Student: The target is a ThiS family protein from Planctomycetaceae.
Target sequence: MSTAIRVHIPASLRKLTDGISDVEVDAATVREVVIELDRRFPRIGDRLIEDDRLKQGVAVAVNSRLCATGLATPVPPGAEVQFVPALAGG
Starting antibody Fv, each chain numbered sequentially: VH: QVQLVQSGGGVVQPRRSLRLSCAASGFTFSDYDMHWVRQAPGKGLEWVAVIEDDGSEKYYADSVKGRFTVSRDNSKNTLYLQMNSLRAEDTSVYYCARDLTPGADAVIKDHGLGTWGQGTLVTVSS VL: QPVLTQPPSASGSPGQRVTISCSGSSSNIGADDVNWYQQLPGTAPKLLIYSFFVRLSGVPDRFSGSKSGTSASLAISGLQSEDEAVYYCAAPLDSSGLVQVFGGGTKLTVL
Every structure and binding outcome here comes from computation; none was measured. Quick sanity check on VL F53W + V54N: gain, loss, or wash?

Tutor: Loss, and a large one by prediction. Both residues sit in CDR-L2, where Phe53 packs against the target's Gln82 and Val54 against its Leu66. The variant has no reliable modelled pose, so its new contacts can't be read. One plausible factor is that polar Asn suits Leu66 less well than Val does, but the two substitutions aren't separated.

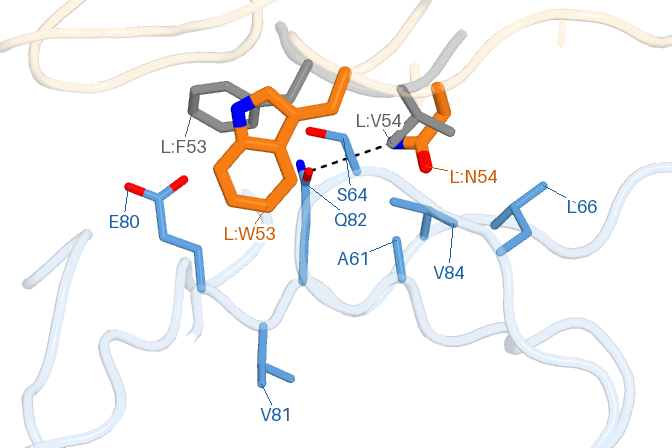
VL F53W + V54N near target residues Leu66 and Gln82, with the old side chains in gray, the new ones in orange and the target in blue. Throughout, dashed lines are the polar contacts of just the one model drawn; some don't hold up in repeat predictions, and the text doesn't count them.

Student: Could you give me your best estimate of whether VH L100W + I108V + K109D + D110S strengthens, weakens or preserves binding to the target?

Tutor: Weakens, by this estimate, and plainly. All four are in CDR-H3. In the incumbent, Leu100 packs on the target's Leu87, Ile108 fills a nonpolar patch of Pro10, Val58, Phe83, Val84 and Pro85, Lys109 lies near Pro85, and Asp110 packs on Pro85. The variant's pose is too uncertain to show what replaces these contacts. Val is smaller than Ile and may fill the patch less well, though no single change can be blamed.

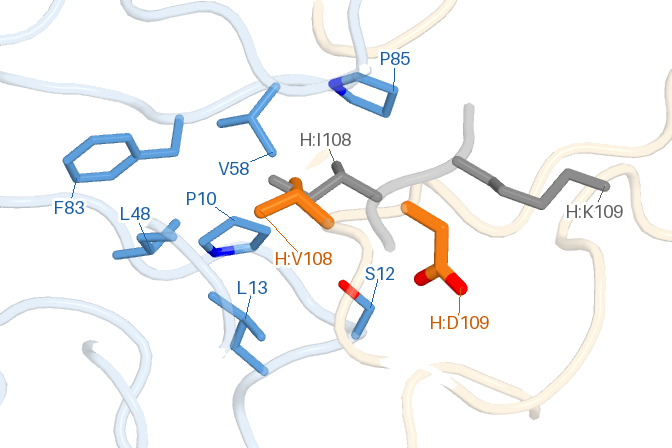
VH I108V and K109D near target residues Pro10, Val58, Phe83 and Pro85.

Student: Would it be possible for you to tell me how binding shifts, if at all, with the VH L100Y + VL D33E + Y50L + F52D variant of this binder?

Tutor: It shifts upward, by a large predicted margin, so all four substitutions carry forward. VH Tyr100 packs on the target's Pro85 as well as Leu87. In CDR-L1, Asp33 only grazed the target; Glu33 packs on Ala11, hydrogen-bonds to its backbone and forms a salt bridge with Arg14. Glu's extra length probably helps it reach them. VL Leu50 gives up Tyr50's packing on Leu87, and VL Asp52 has no steady contact. The gain belongs to the set, not to any one member.

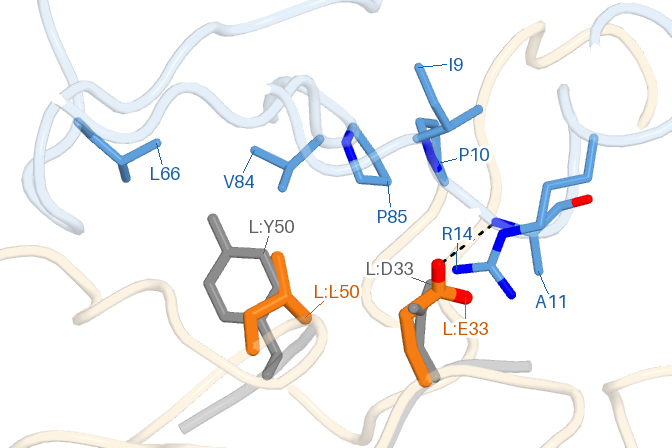
VL D33E and Y50L near target residues Ala11, Arg14, Val84 and Pro85.

Student: Quick sanity check on VH K109D in the new incumbent: gain, loss, or wash?

Tutor: Wash, as predicted, so Lys109 stays. It sits at the edge of the CDR-H3 contact, lightly touching the target's Ser12 and Pro85; Asp109 touches only Ser12. Reversing the charge matters little here, presumably because the side chain does so little at the interface. The model also loses VL Glu33's salt bridge with Arg14, yet the predicted binding holds.

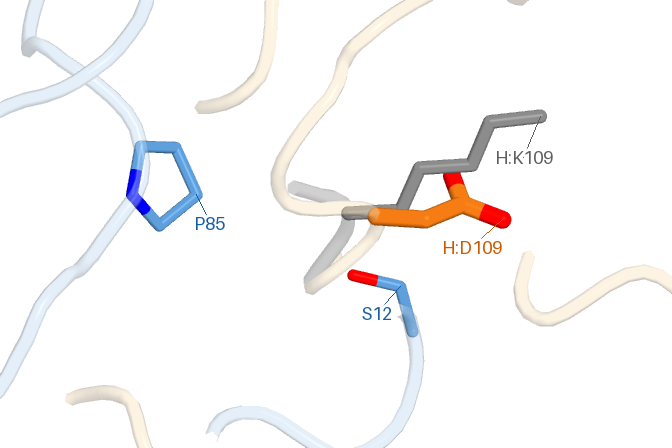
VH K109D near target residues Ser12 and Pro85.

Student: Could you give me your best estimate of whether VH I108R strengthens, weakens or preserves binding to the target?

Tutor: Weakens, by this estimate, and severely. Ile108 now packs on the target's Leu13 as well as Pro10, Val58, Phe83, Val84 and Pro85. Arg108 yields no dependable pose, but the likely problem is simple: a charged side chain replaces a nonpolar one in nonpolar surroundings. This substitution was made alone, so the predicted loss is its own.

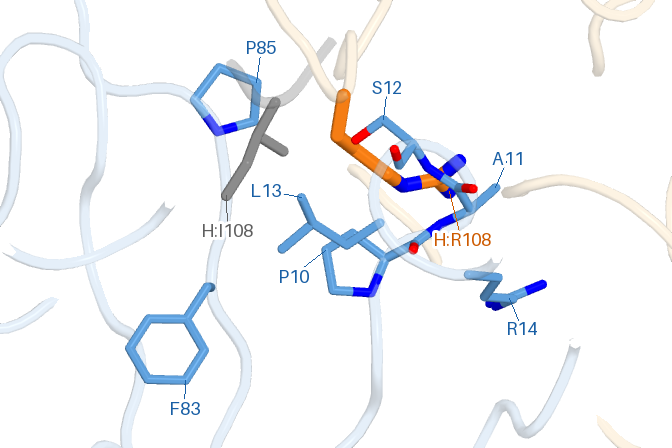
VH I108R laid onto the earlier design's pose, near target residues Pro10, Leu13, Phe83 and Pro85.

Student: Would it be possible for you to tell me how binding shifts, if at all, with the VH Y32R variant of this binder?

Tutor: It doesn't shift, within what the prediction can distinguish, and Tyr32 stays. This CDR-H1 residue makes only light contact with the target's Ala88, and Arg32 makes similarly light contact with Leu87 and Ala88. With so little resting on the side chain, a change of charge probably costs little.

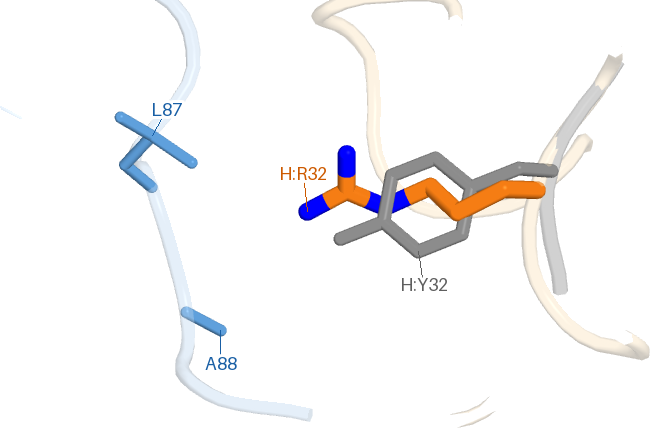
VH Y32R near target residues Leu87 and Ala88.

Student: Quick sanity check on VL R55F: gain, loss, or wash?

Tutor: Loss, and a large one by prediction. In CDR-L2, Arg55 hydrogen-bonds through its side chain to the backbone of the target's Asn63, while its own backbone pairs with that of Ser64. It also packs on Ser64, despite sitting near the like-charged Arg65. No trustworthy pose emerges for Phe55, but Phe cannot make the side-chain hydrogen bond, which may be part of the cost.

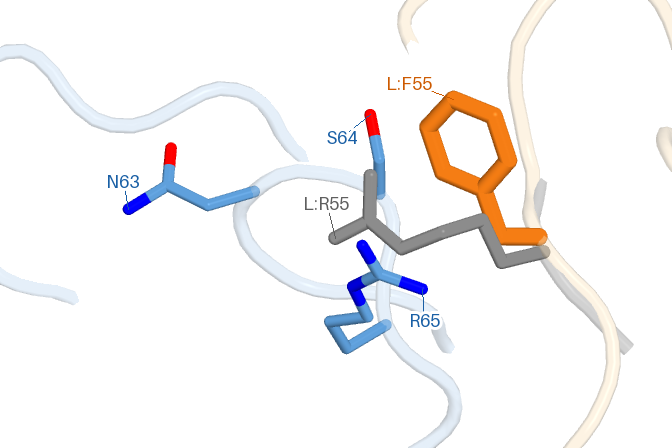
VL R55F near target residues Asn63, Ser64 and Arg65.

Student: Could you give me your best estimate of whether VH Y100R strengthens, weakens or preserves binding to the target?

Tutor: Weakens, by this estimate, and by a wide margin. Tyr100 packs on the target's Pro85 and Leu87. Arg100 keeps Leu87 and gains a hydrogen bond to Pro85's backbone, but loses the packing on Pro85, and Ile108 loses Leu13. The new hydrogen bond evidently doesn't compensate, perhaps because a charged side chain fits poorly beside nonpolar residues.

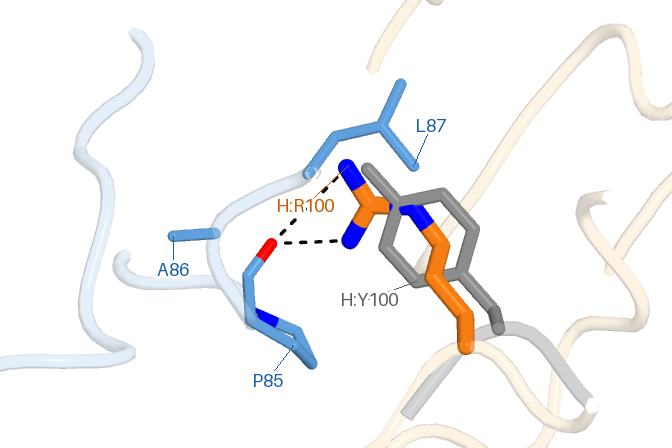
VH Y100R near target residues Pro85, Ala86 and Leu87.

Student: Would it be possible for you to tell me how binding shifts, if at all, with the VH I108Y + D110G + VL F53L + V54T variant of this binder?

Tutor: It shifts downward, with a large predicted loss. The incumbent's Ile108 fills the nonpolar patch and Asp110 packs on Pro85. VL Phe53 packs on the target's His8 and Gln82, and VL Val54 on Ala61, Leu66 and Gln82. The model can't place the variant confidently. Several contact residues change at once, so the loss can't be assigned, though Thr is more polar than the Val it replaces beside Leu66.

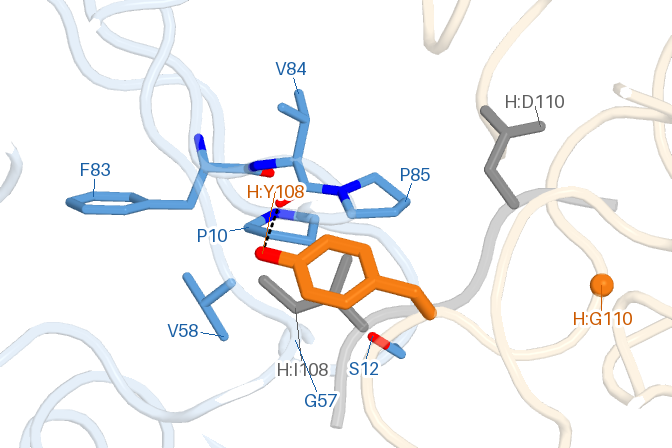
VH I108Y and D110G near target residues Pro10, Val58, Phe83 and Pro85.

Student: Quick sanity check on VH Y32T + K109R + D110G + VL S51T: gain, loss, or wash?

Tutor: Loss, predicted to be large. Thr32 drops Tyr32's light touch on Ala88, Arg109 behaves much like Lys109, and Gly110 only brushes Pro85, where Asp110 packed. VL Thr51 keeps Ser51's backbone hydrogen bond to the target's Gln82 and adds another. VH Arg98 even gains contacts with Leu87 and Ala88, while Ile108 loses Leu13. These contacts don't account for so large a drop.

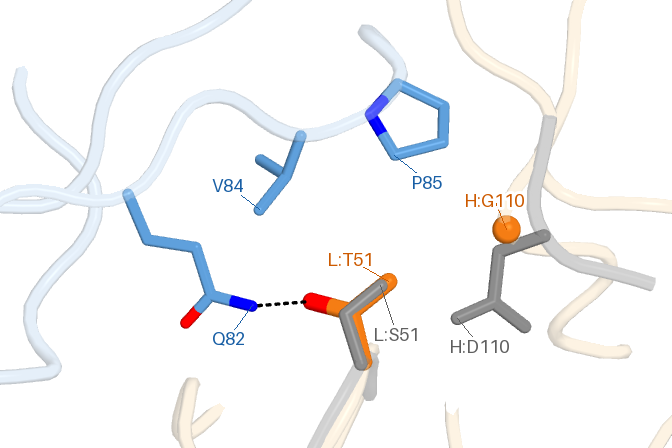
VL S51T and VH D110G near target residues Gln82, Val84 and Pro85.

Student: Could you give me your best estimate of whether VH Y32L + I108Y strengthens, weakens or preserves binding to the target?

Tutor: Weakens, by this estimate, and heavily. Leu32 packs on the target's Ala88 more firmly than Tyr32 did. Tyr108 still packs on Val58, Val84 and Pro85 and hydrogen-bonds to Val84's backbone, but it gives up Ile108's packing on Pro10, Leu13 and Phe83. Tyr's bulk and polar hydroxyl may suit this patch less than Ile, though the pair was tried together.

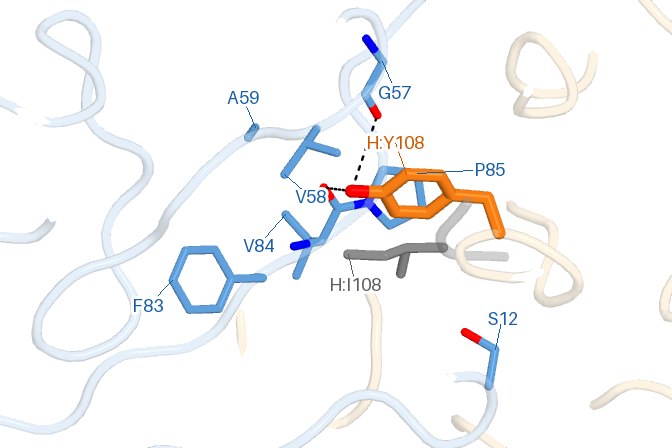
VH I108Y near target residues Val58, Phe83, Val84 and Pro85.

Student: Would it be possible for you to tell me how binding shifts, if at all, with the VH D110W variant of this binder?

Tutor: It shifts downward, again by a large predicted margin. Trp110 packs on Val84 as well as Asp110's partner, Pro85. Elsewhere, however, Tyr100 loses Pro85, VL Glu33 loses its salt bridge with Arg14, and VL Val54 loses Gln82. The much larger side chain may be displacing its neighbors, so added local contact comes at their expense.

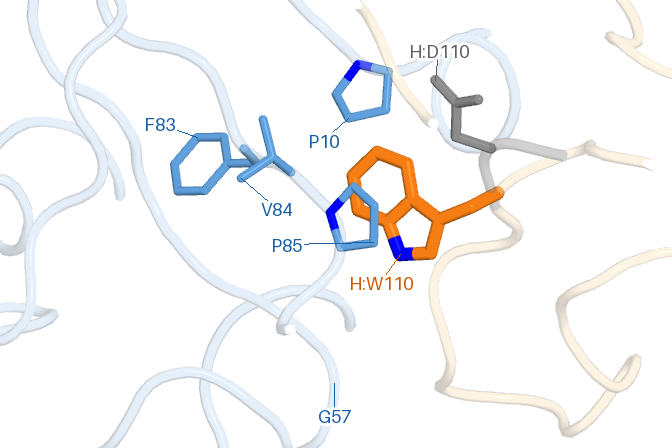
VH D110W near target residues Pro10, Phe83, Val84 and Pro85.

Student: Quick sanity check on VH Y100M + V107T + VL V54Y + L56I: gain, loss, or wash?

Tutor: Loss, and a large one by prediction. Tyr100 packs on Pro85 and Leu87, Val107 on the target's Arg47 and Lys55, and VL Val54 on Ala61, Leu66 and Gln82; VL Leu56 has no steady contact. The variant's pose is unreliable. Three contact positions change together, so the result doesn't single one out.

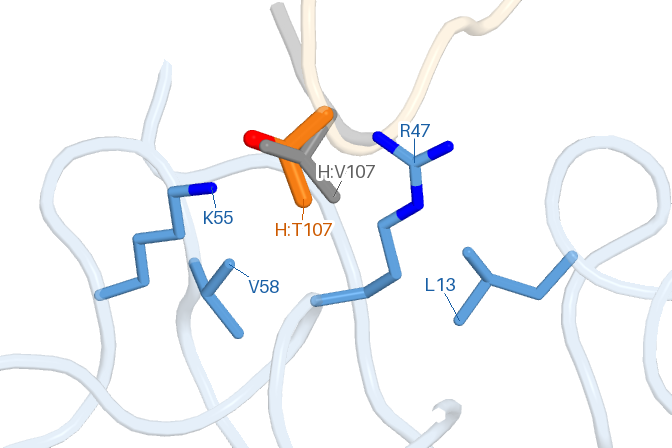
VH V107T near target residues Leu13, Arg47, Lys55 and Val58.

Student: Could you give me your best estimate of whether VH D33N strengthens, weakens or preserves binding to the target?

Tutor: Strengthens, by this estimate, and clearly, so Asn33 joins the incumbent. This is the CDR-H1 residue, not VL position 33. Neither Asp33 nor Asn33 makes steady contact with the target. The substitution removes a negative charge, but the contacts don't show why that should help.

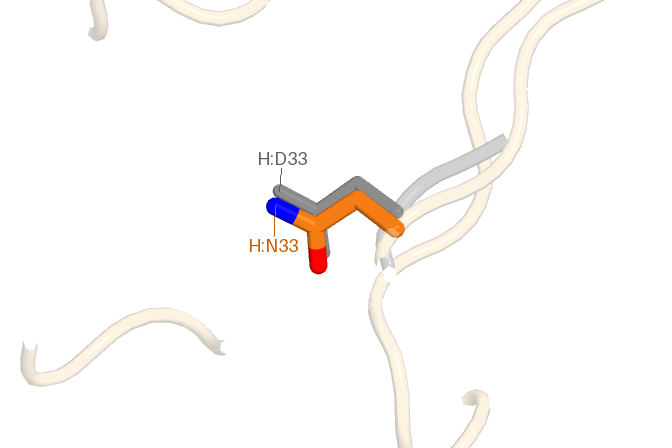
VH D33N, with no target residue close enough to be drawn.

Student: Would it be possible for you to tell me how binding shifts, if at all, with the VH Y32M + V107E variant of this binder?

Tutor: It shifts upward, a plain predicted gain, and both substitutions carry forward. Met32 loses Tyr32's hydrogen bond to Ala88's backbone. Glu107 keeps the packing on Arg47 and Lys55 and adds salt bridges with both, plus a backbone hydrogen bond to Ser12. A negative side chain between two positive ones is a likely source of the gain, though the pair wasn't separated.

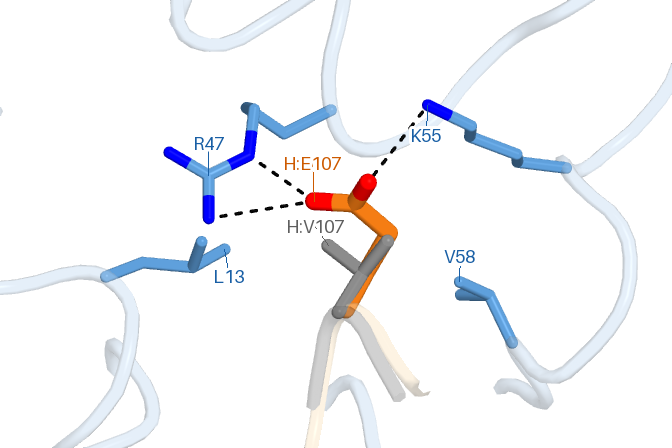
VH V107E near target residues Leu13, Arg47, Lys55 and Val58.

Student: Quick sanity check on VH Y100L + E107V + I108V + VL E33D: gain, loss, or wash?

Tutor: Loss, a plain one by prediction. Leu100 packs on Leu87 instead of Pro85. Val107 keeps Ser12 and Arg47 but loses Lys55 and both salt bridges. Val108 loses Leu13 and Pro85, and VL Asp33 loses its contacts with Ala11. Each new side chain is smaller, which may explain some of the lost reach, but the shares can't be divided.

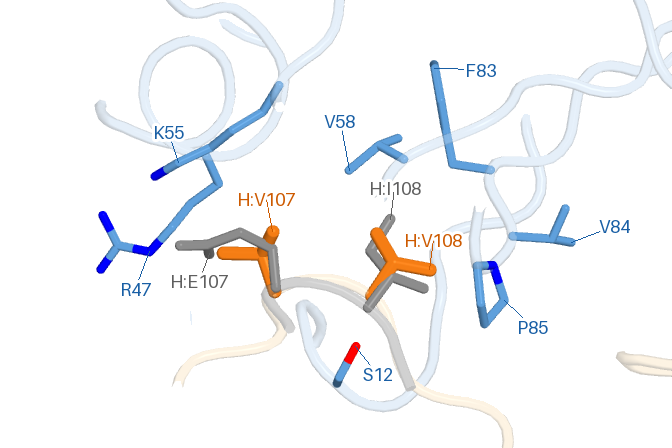
VH I108V and E107V near target residues Arg47, Lys55, Val58 and Phe83.

Student: Could you give me your best estimate of whether VH Y100R, now in the Glu107 background, strengthens, weakens or preserves binding to the target?

Tutor: Weakens, by this estimate, and strongly. As in the earlier background, Arg100 hydrogen-bonds to Pro85's backbone and packs on Leu87, but loses Tyr100's packing on Pro85. Pro102 also loses Ala88. A charged side chain among nonpolar neighbors remains the likeliest difficulty.

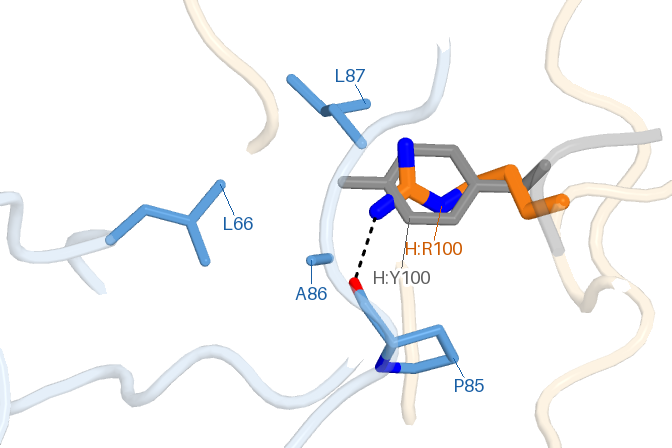
VH Y100R near target residues Pro85, Ala86 and Leu87.

Student: Would it be possible for you to tell me how binding shifts, if at all, with the VH I108R + VL F53Q variant of this binder?

Tutor: It shifts downward, with a large predicted loss. Ile108 spans the nonpolar patch, while VL Phe53 packs on His8 and hydrogen-bonds through its backbone to Ser64. The variant has no dependable pose. Arg108's charge is a probable contributor, since that substitution alone was also predicted to be costly; Gln53's share is unknown.

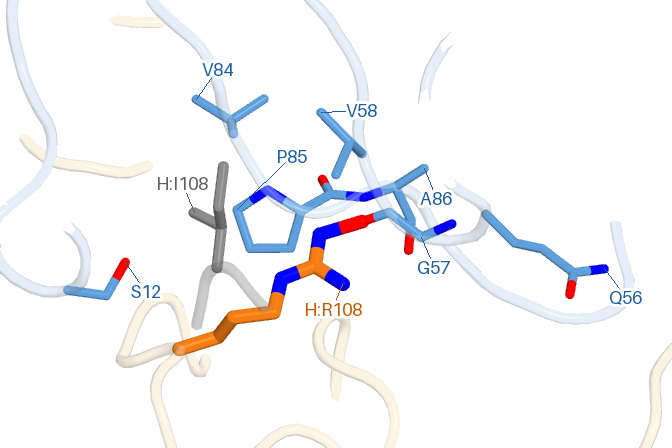
VH I108R near target residues Ser12, Val58, Val84 and Pro85.

Student: Which design ends up best, and how does it differ from the start?

Tutor: The incumbent formed by Y32M + V107E is the best, and its predicted binding is far stronger than the starting design's. It carries VH Y32M + D33N + L100Y + V107E and VL D33E + Y50L + F52D.
Final design: VH: QVQLVQSGGGVVQPRRSLRLSCAASGFTFSDMNMHWVRQAPGKGLEWVAVIEDDGSEKYYADSVKGRFTVSRDNSKNTLYLQMNSLRAEDTSVYYCARDYTPGADAEIKDHGLGTWGQGTLVTVSS VL: QPVLTQPPSASGSPGQRVTISCSGSSSNIGADEVNWYQQLPGTAPKLLILSDFVRLSGVPDRFSGSKSGTSASLAISGLQSEDEAVYYCAAPLDSSGLVQVFGGGTKLTVL

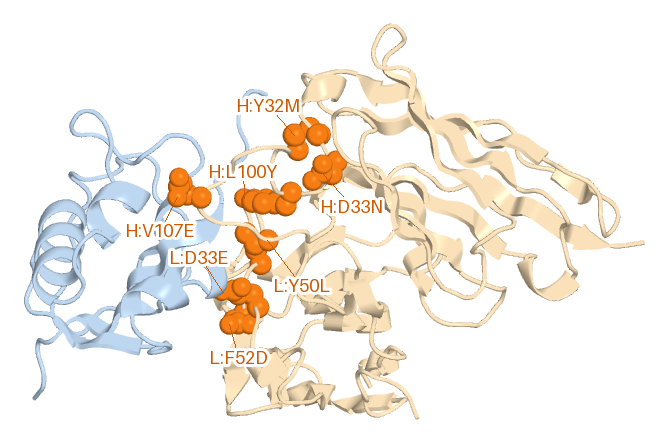
The whole final complex, with the target in pale blue, the binder in pale orange and the side chains that differ from the start as orange spheres.

Student: So what does this target want from a binder?

Tutor: The predictions favor a nonpolar CDR-H3 core. At VH 108, keep Ile against Pro10, Leu13, Val58, Phe83, Val84 and Pro85, and avoid Arg; Val and Tyr appear only in losing combinations. At VH 100, Tyr beside Pro85 is favored and Arg disfavored in two backgrounds. At VH 110, keep Asp and avoid bulky Trp.

At VH 107, a negative side chain suits Arg47 and Lys55, though Glu arrived alongside Y32M. On VL, keep Arg55 for Asn63 and Ser64. Phe53 and Val54 also look worth keeping, but their replacements were never tested alone. Glu at VL 33 reaches Ala11, with the same caution about combined changes.

VH 109 tolerates Asp, and VH 32 tolerated Arg, so light contacts offer more freedom. VH D33N is a reminder that a predicted gain can come without a visible contact to explain it.